# Designing a nanobody against a dual OB-containing protein

Our target is a dual OB-containing domain-containing protein from Gammaproteobacteria, possibly just one domain of it.

Target sequence: MPSVQIVILAKSVKHGEHCVAGKCISTRRWYRPVSNLAGAELNHNQVMYRNIHGTYSVRPLQKIQMSFLQHAPLIHQPDNYLIDGIMWQQKYKINLDELD

Starting nanobody, numbered sequentially like the target: QVQLVESGGGLVQAGGSLRLSCAASGYTSSIAFMGWYRQAPGKERELVAGIIYGDGKLYYADSVKGRFTISRDNAKNTVYLQMNSLKPEDTAVYYCAARLYDDISTMYWGQGTQVTVSS

Structure prediction before any mutation:
Amino acid sequence: MPSVQIVILAKSVKHGEHCVAGKCISTRRWYRPVSNLAGAELNHNQVMYRNIHGTYSVRPLQKIQMSFLQHAPLIHQPDNYLIDGIMWQQKYKINLDELD
Amino acid sequence: QVQLVESGGGLVQAGGSLRLSCAASGYTSSIAFMGWYRQAPGKERELVAGIIYGDGKLYYADSVKGRFTISRDNAKNTVYLQMNSLKPEDTAVYYCAARLYDDISTMYWGQGTQVTVSS
């Protein structure tokens, strides 16, 4: 699986489990990162990104570089992608023409 | 140049065992992931087993859990796939894969080793 640049469009937290989802800038496909092949949500450390200033939790509308091990669809969650444990990276802020 | 060299494939009867090895060399930064993917004719390549180097977390496909074991030898940067209780549906080309911390856009691949399980 190649890495992708994703605009974060959804972020929620329930009972310490984080759900993050967004769209690839180039393909417009949805990506929902998961921590196992059964679609488990992410912990706090797994939703962090790094830039030149430090390490932070992702926020909506950020452009984030992610890499994945595999597409890992479930029947009700077709956009799941298995994370590879590599910290995400911030590439740059998005501009409005990159959104649909 | 990053190179991944697989070995250990072959022909085996159902119920048998094989052990695959993959040796990584030529990398200039730390390995972040190593694992095994497989591709049967007419099917998409699928993750079989993998090791996340940062925390040591192991992944297994549901179809191989309990039968296959991934392990590594850090001194040689080699990963192994012990495949027990092999079934005809395990027949595929098995590829070693690696990702490095300094280039998350690239997955490095070995040339593949054929595993054939006869009934």

Every structure and binding outcome here is computed, not measured.

## Round 1: R99H and S105E

For the R99H and S105E variant, predicted affinity falls sharply relative to our reference, the starting design. Both mutations sit in CDR3. R99 forms a salt bridge with target D84, hydrogen-bonds to the backbone of M1 and F68, and touches S67 and I86, while binder S105 only grazes the target. Histidine is shorter and mostly uncharged, so it may not sustain that network, but the variant has no reliable pose to inspect. We keep the reference until something is predicted to beat it.

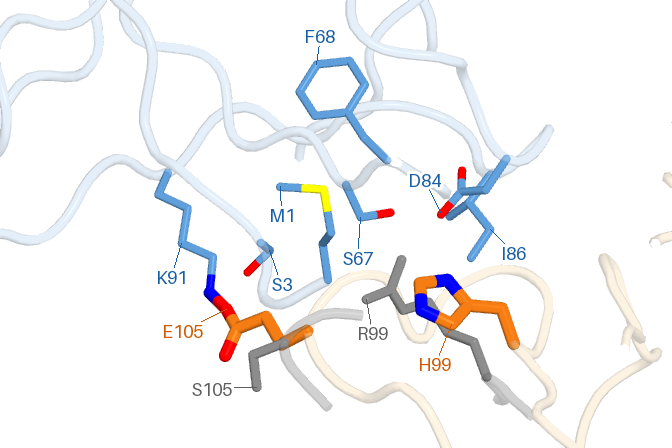
R99H and S105E, with old side chains in gray, new ones in orange, and target residues, including S3, F68 and D84, in blue. These views use one predicted model apiece and draw its polar contacts as dashes; the discussion ignores those that don't recur across predictions.

## Round 2: R99W and S105G

R99W with S105G is expected to weaken binding greatly, and again no convincing pose emerges. Tryptophan offers bulk but no charge to pair with target D84. That is a plausible cause, although glycine may also loosen CDR3.

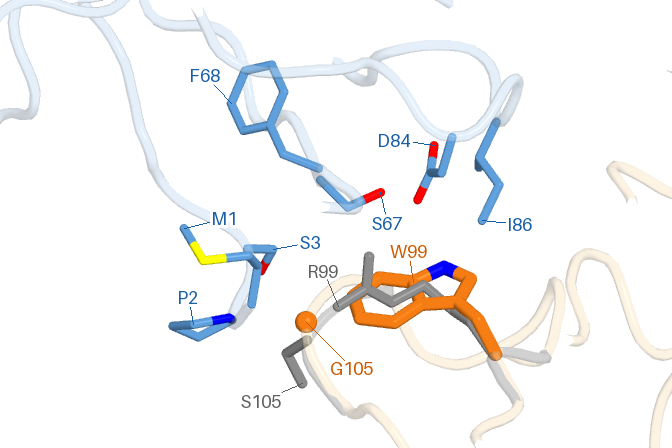
R99W and S105G laid onto the earlier design's pose, near target S3, F68 and D84.

## Round 3: F33M and I104R

F33M and I104R send predicted binding steeply downward. In CDR1, methionine still meets target L69, as phenylalanine did. In CDR3, arginine keeps Q65 and hydrogen-bonds to Q89, but gives up isoleucine's contacts with S3 and I86. A new hydrogen bond may be poor compensation for lost nonpolar packing.

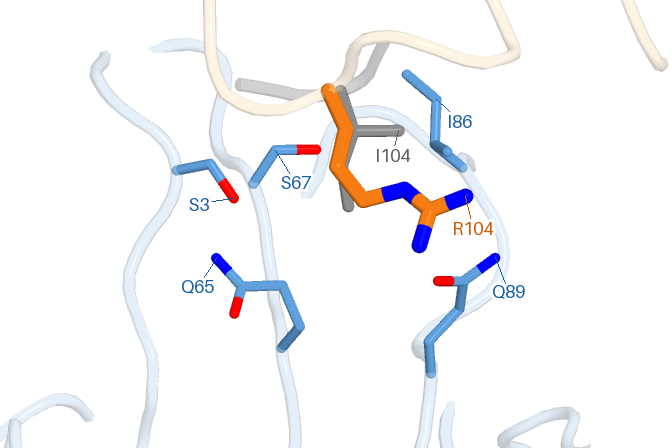
I104R beside target S3, Q65, I86 and Q89.

## Round 4: Y101P and I104V

The binder with Y101P and I104V roughly matches the reference in predicted affinity, and we do not keep it. Proline only brushes target I86, where tyrosine rested, while valine retains Q65 and I86 but loses S3. CDR3 apparently tolerates smaller nonpolar residues here.

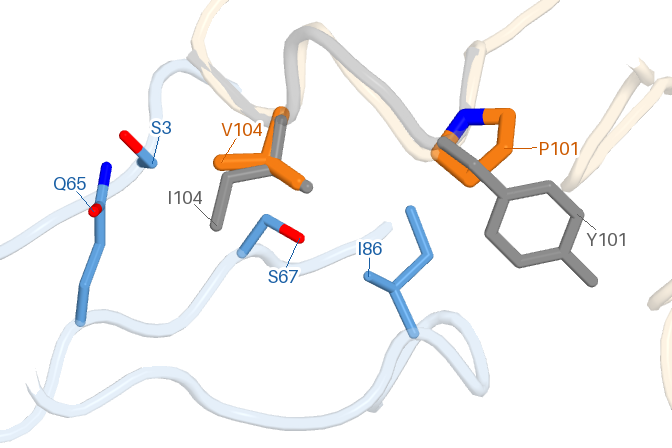
Y101P and I104V near target S3, Q65 and I86.

## Round 5: A32Y and I104L

Modelling A32Y with I104L suggests much poorer binding, with no dependable pose. Both original residues touch target I86. Leucine is a mild change, so we might suspect that tyrosine crowds the space alanine fills in CDR1, but we cannot separate the two.

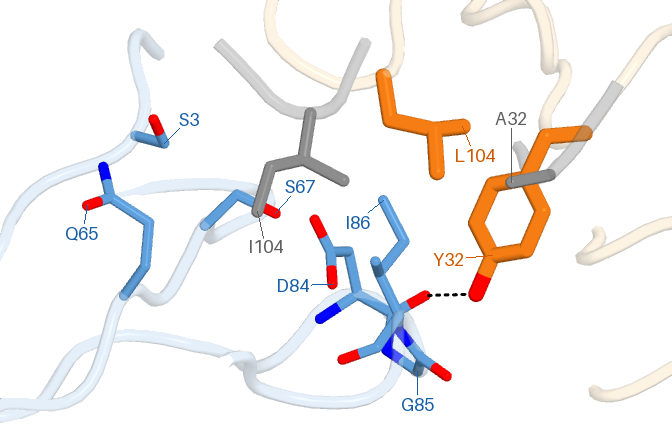
A32Y and I104L near target Q65, D84 and I86.

## Round 6: Y59K and R99F

With Y59K and R99F, predicted affinity drops far below the reference, and the binder finds no clear placement. In CDR2, Y59 had lain against target L69 and L82 and hydrogen-bonded to the S35 backbone. We remove both that ring and the charge facing D84, and either loss could matter.

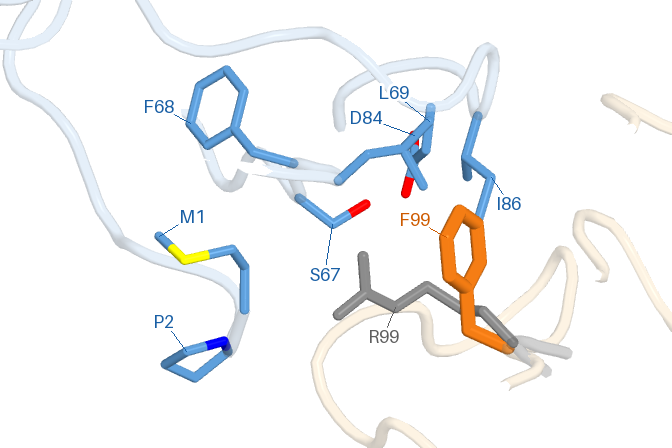
R99F laid onto the earlier design's pose, near target F68, D84 and I86.

## Round 7: F33I and Y101T

F33I with Y101T is expected to weaken binding. Isoleucine leaves target L69 for D84, and threonine loses steady contact, including tyrosine's hold on I86. Binder I104 picks up M66, but that seemingly cannot make up for the lost hydrophobic contacts.

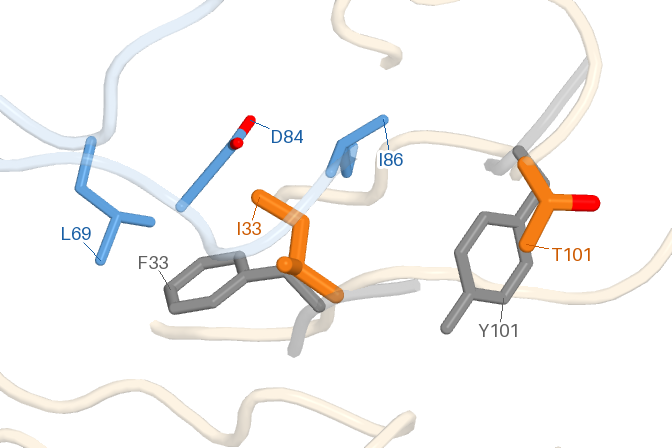
F33I and Y101T near target L69, D84 and I86.

## Round 8: I52L and L100S

With I52L and L100S, the direction of predicted binding is upward, so this becomes our reference. In CDR2, leucine rests against target D84, as isoleucine did. In CDR3, L100 only skimmed I86, and serine makes no lasting contact. Binder I104 gains S67, but these small shifts do not clearly explain the result.

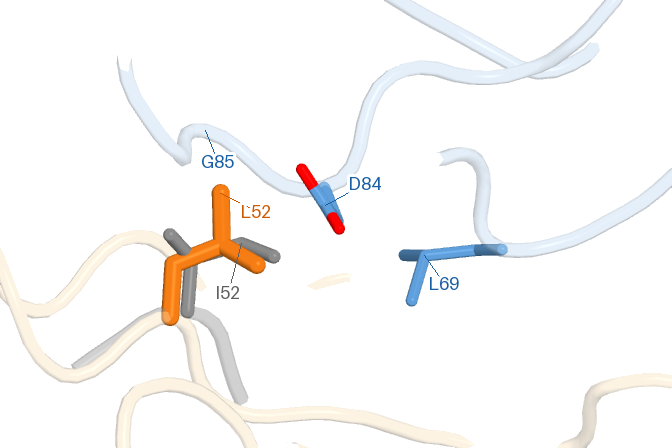
I52L beside target L69, D84 and G85.

## Round 9: S105Y and M107W

The binder with S105Y and M107W is predicted to underperform the reference badly. Both CDR3 positions had been marginal. Now tyrosine reaches target Q65 and K91, while tryptophan meets L69 and hydrogen-bonds to the M1 backbone. Meanwhile, binder R99 loses M1 and S67, and A32 loses I86. The large rings may gain contacts by displacing more useful ones.

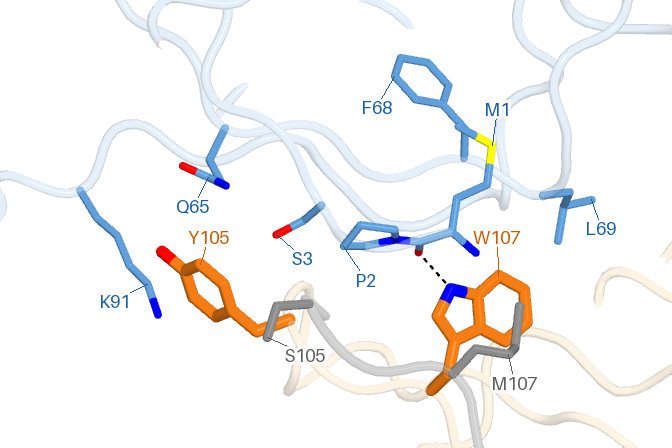
S105Y and M107W near target M1, Q65, L69 and K91.

## Round 10: K57Q and R99K

Modelling K57Q with R99K suggests better binding, and we carry both forward. In CDR2, glutamine preserves the hydrogen bond to the target's S35 backbone. Lysine keeps the D84 salt bridge and the F68 backbone bond, though it drops M1, S67 and I86. Binder S105 gains a bond to the S3 backbone, while I104 loses Q65. The positive charge at 99 may matter more than arginine's wider reach.

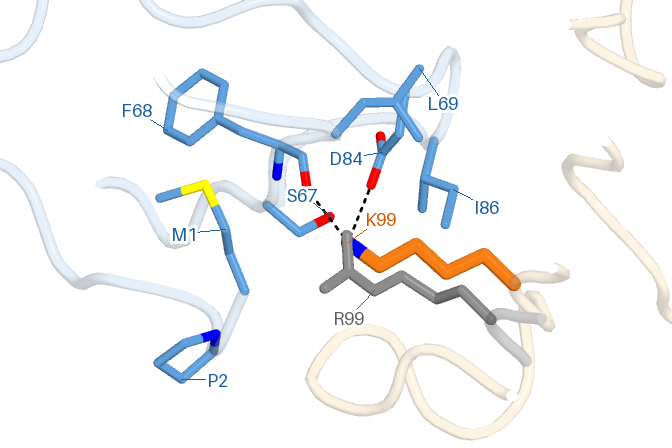
R99K near target M1, F68, D84 and I86.

## Round 11: L52W and Y101L

For the L52W and Y101L variant, predicted affinity stays about level, so the reference stands. Tryptophan keeps target D84 and adds L69, L82 and a hydrogen bond to the I83 backbone, while leucine still touches I86. However, binder framework residues Y37 and L47 lose their backbone-mediated bonds to L69 and Q70, as Y37 switches to Q70. Gains and losses may cancel.

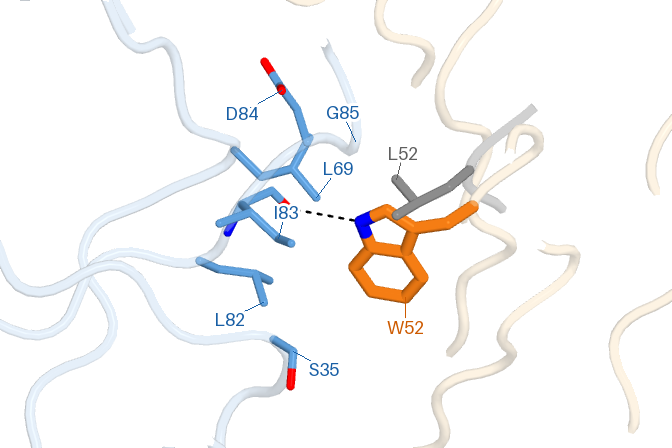
L52W near target L69, L82, I83 and D84.

## Round 12: A32P and Y59A

A32P with Y59A is expected to weaken binding substantially. Proline still touches target I86. Y59, by now bonded to the I83 backbone, had also covered L69 and L82, whereas alanine reaches only N36. The framework's bonds to L69 and Q70 vanish too, suggesting that the binder sits differently.

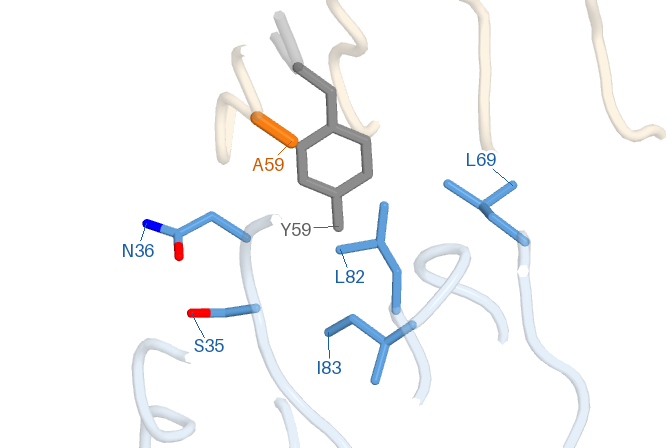
Y59A near target N36, L69, L82 and I83.

## Round 13: A32G and F33Y

A32G and F33Y take predicted binding a long way down. Glycine hardly reaches target I86, although tyrosine keeps L69 and adds I86. The framework again loses its bonds to L69 and Q70, and binder Y59 loses I83. Even modest CDR1 mutations can apparently disturb contacts elsewhere.

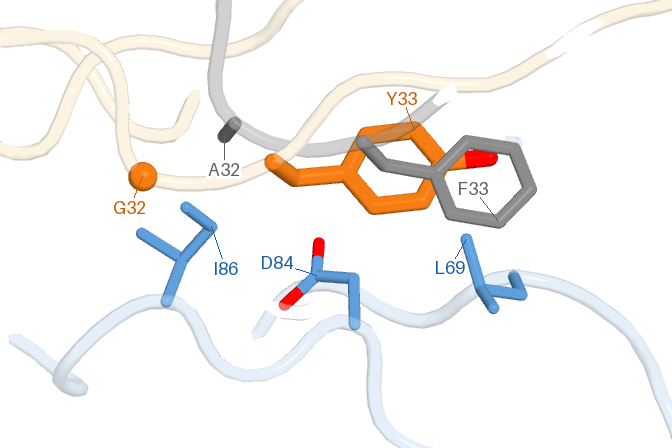
A32G and F33Y beside target L69, D84 and I86.

## Round 14: Y59H and S105D

The binder with Y59H and S105D is predicted to outbind the reference, and replaces it. Histidine retains target L82 and meets N36, giving up L69 and the I83 bond. Aspartate loses serine's contact with P2 but keeps the hydrogen bonds to S3, both backbone and side chain. A charged acceptor may strengthen them, though we cannot credit either mutation alone.

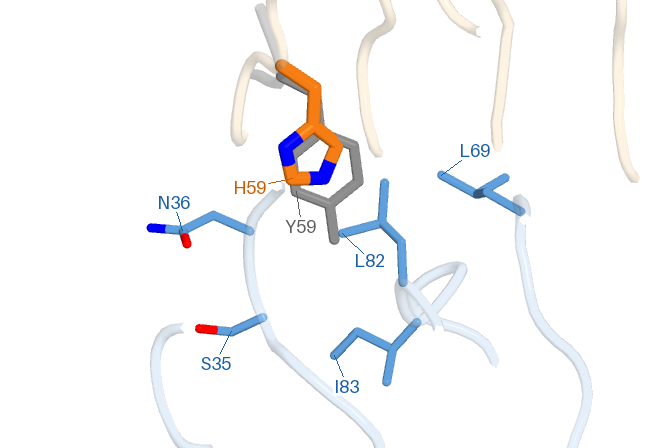
Y59H near target N36, L69, L82 and I83.

## Round 15: K99V and S100W

Modelling K99V with S100W suggests far poorer binding, without a trustworthy pose. Valine cannot form lysine's salt bridge to target D84, and tryptophan may crowd a CDR3 position that scarcely touched I86.

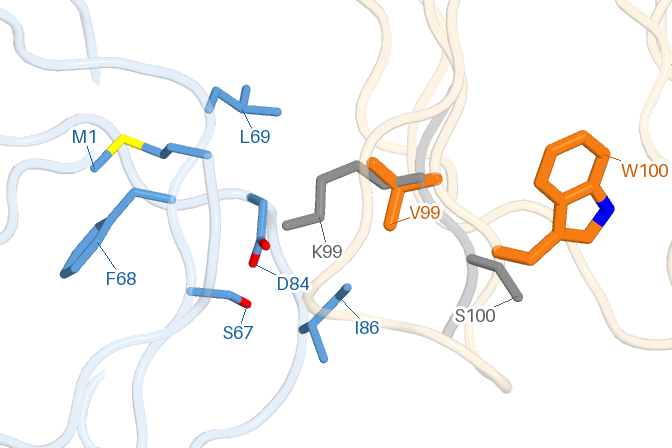
K99V and S100W laid onto the earlier design's pose, near target D84 and I86.

## Round 16: F33I and K99F

With F33I and K99F, predicted affinity plunges and the pose becomes uncertain. We replace both the ring against target L69 and the charge against D84. F33I kept a pose in round 7, which points toward the lost lysine as the likelier cause.

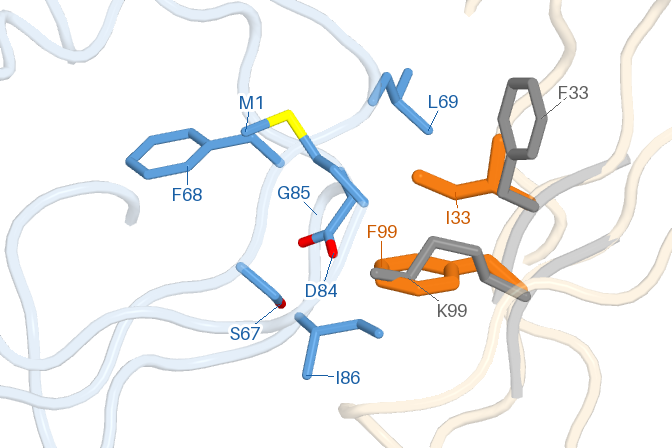
F33I and K99F laid onto the earlier design's pose, near target L69 and D84.

## Round 17: K99R and D105P

K99R with D105P is expected to weaken binding. Arginine maintains the salt bridge with target D84 and adds I86 and the F68 backbone. Proline touches P2 and S3 but loses aspartate's hydrogen bonds, and binder I104 also lets go of S3. That loosened hold may explain the decline, though arginine could contribute.

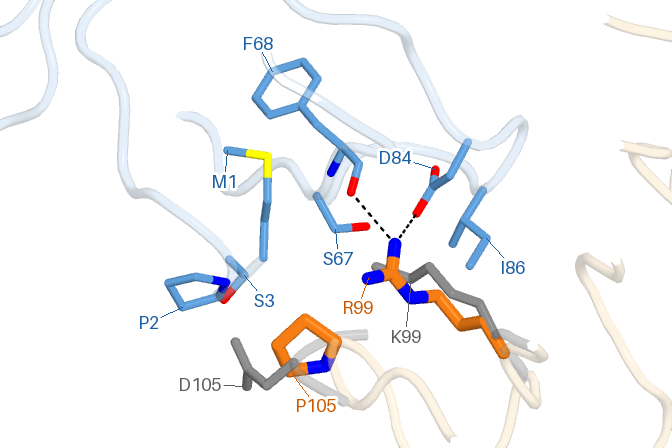
K99R and D105P near target P2, S3, F68 and D84.

## Round 18: Q57Y and D105L

For Q57Y and D105L, predicted binding heads sharply downward. Tyrosine trades the target's S35 backbone for packing and hydrogen bonding with N36. Leucine touches S3 without hydrogen-bonding, and binder I104 again loses S3. Nonpolar contact seems a poor substitute here, although the CDR2 change may share the blame.

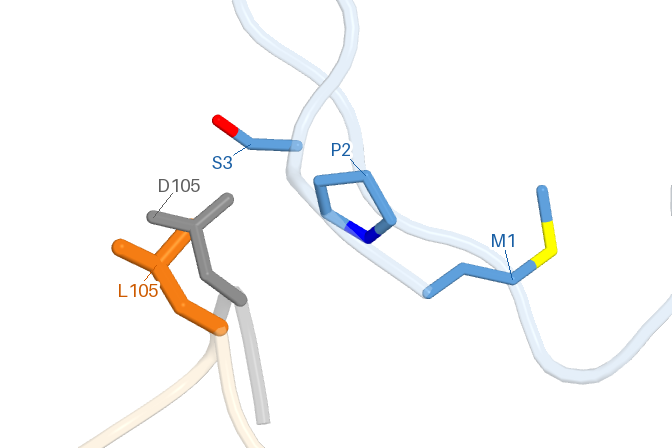
D105L beside target M1, P2 and S3.

## Round 19: L52A and K99F

The binder with L52A and K99F is predicted to fall far short of the reference, with no settled pose. Both original side chains met target D84. Alanine probably gives up the packing, and phenylalanine cannot supply the salt bridge.

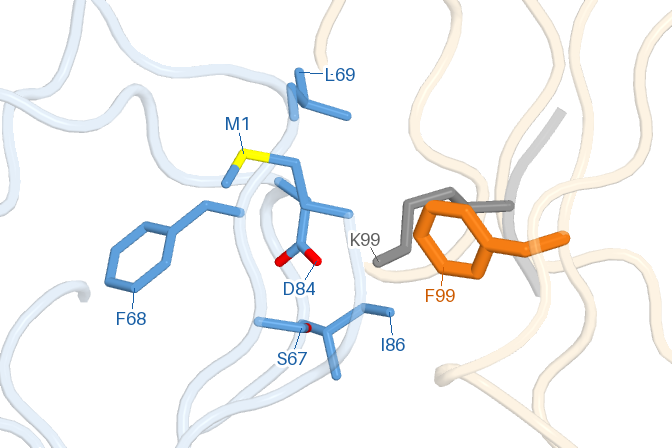
K99F laid onto the earlier design's pose, near target F68, D84 and I86.

## What this target wants

Our best design comes from round 14 and carries I52L, K57Q, Y59H, R99K, L100S and S105D. It has a confidently modelled interface and is predicted to bind far better than the start.

Final sequence: QVQLVESGGGLVQAGGSLRLSCAASGYTSSIAFMGWYRQAPGKERELVAGILYGDGQLHYADSVKGRFTISRDNAKNTVYLQMNSLKPEDTAVYYCAAKSYDDIDTMYWGQGTQVTVSS

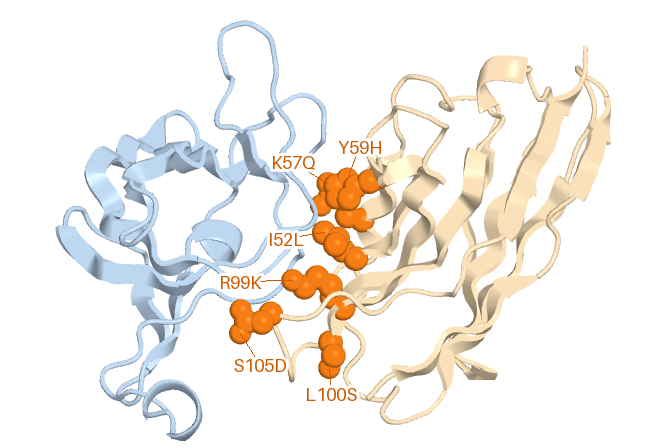
The final complex, with the target in pale blue, the binder in pale orange, and side chains that differ from the start as orange spheres.

Mutations always came in pairs, so each preference is an inference. Above all, the predictions favor a long, positively charged side chain at binder position 99, facing target D84. Lysine and arginine both make the salt bridge, while every variant with another residue there loses a reliable pose.

Around that charge, they favor nonpolar packing: alanine at binder 32 and isoleucine or valine at 104 against target I86, phenylalanine at 33 against L69, and leucine at 52 beside D84. Binder position 101 is more forgiving, accepting tyrosine, leucine or proline.

They also favor polar partners for the target's loops: aspartate at binder 105 for S3, glutamine at 57 for the S35 backbone, and histidine at 59 beside N36 and L82. Binder position 100 can be a small serine.

The predictions argue against removing the charge at 99, placing nonpolar or bulky residues at 105, and disturbing the hydrogen bonds from framework Y37 and L47 to target L69 and Q70. Large side chains often add contacts here, but those do not translate into better predicted binding when established contacts give way.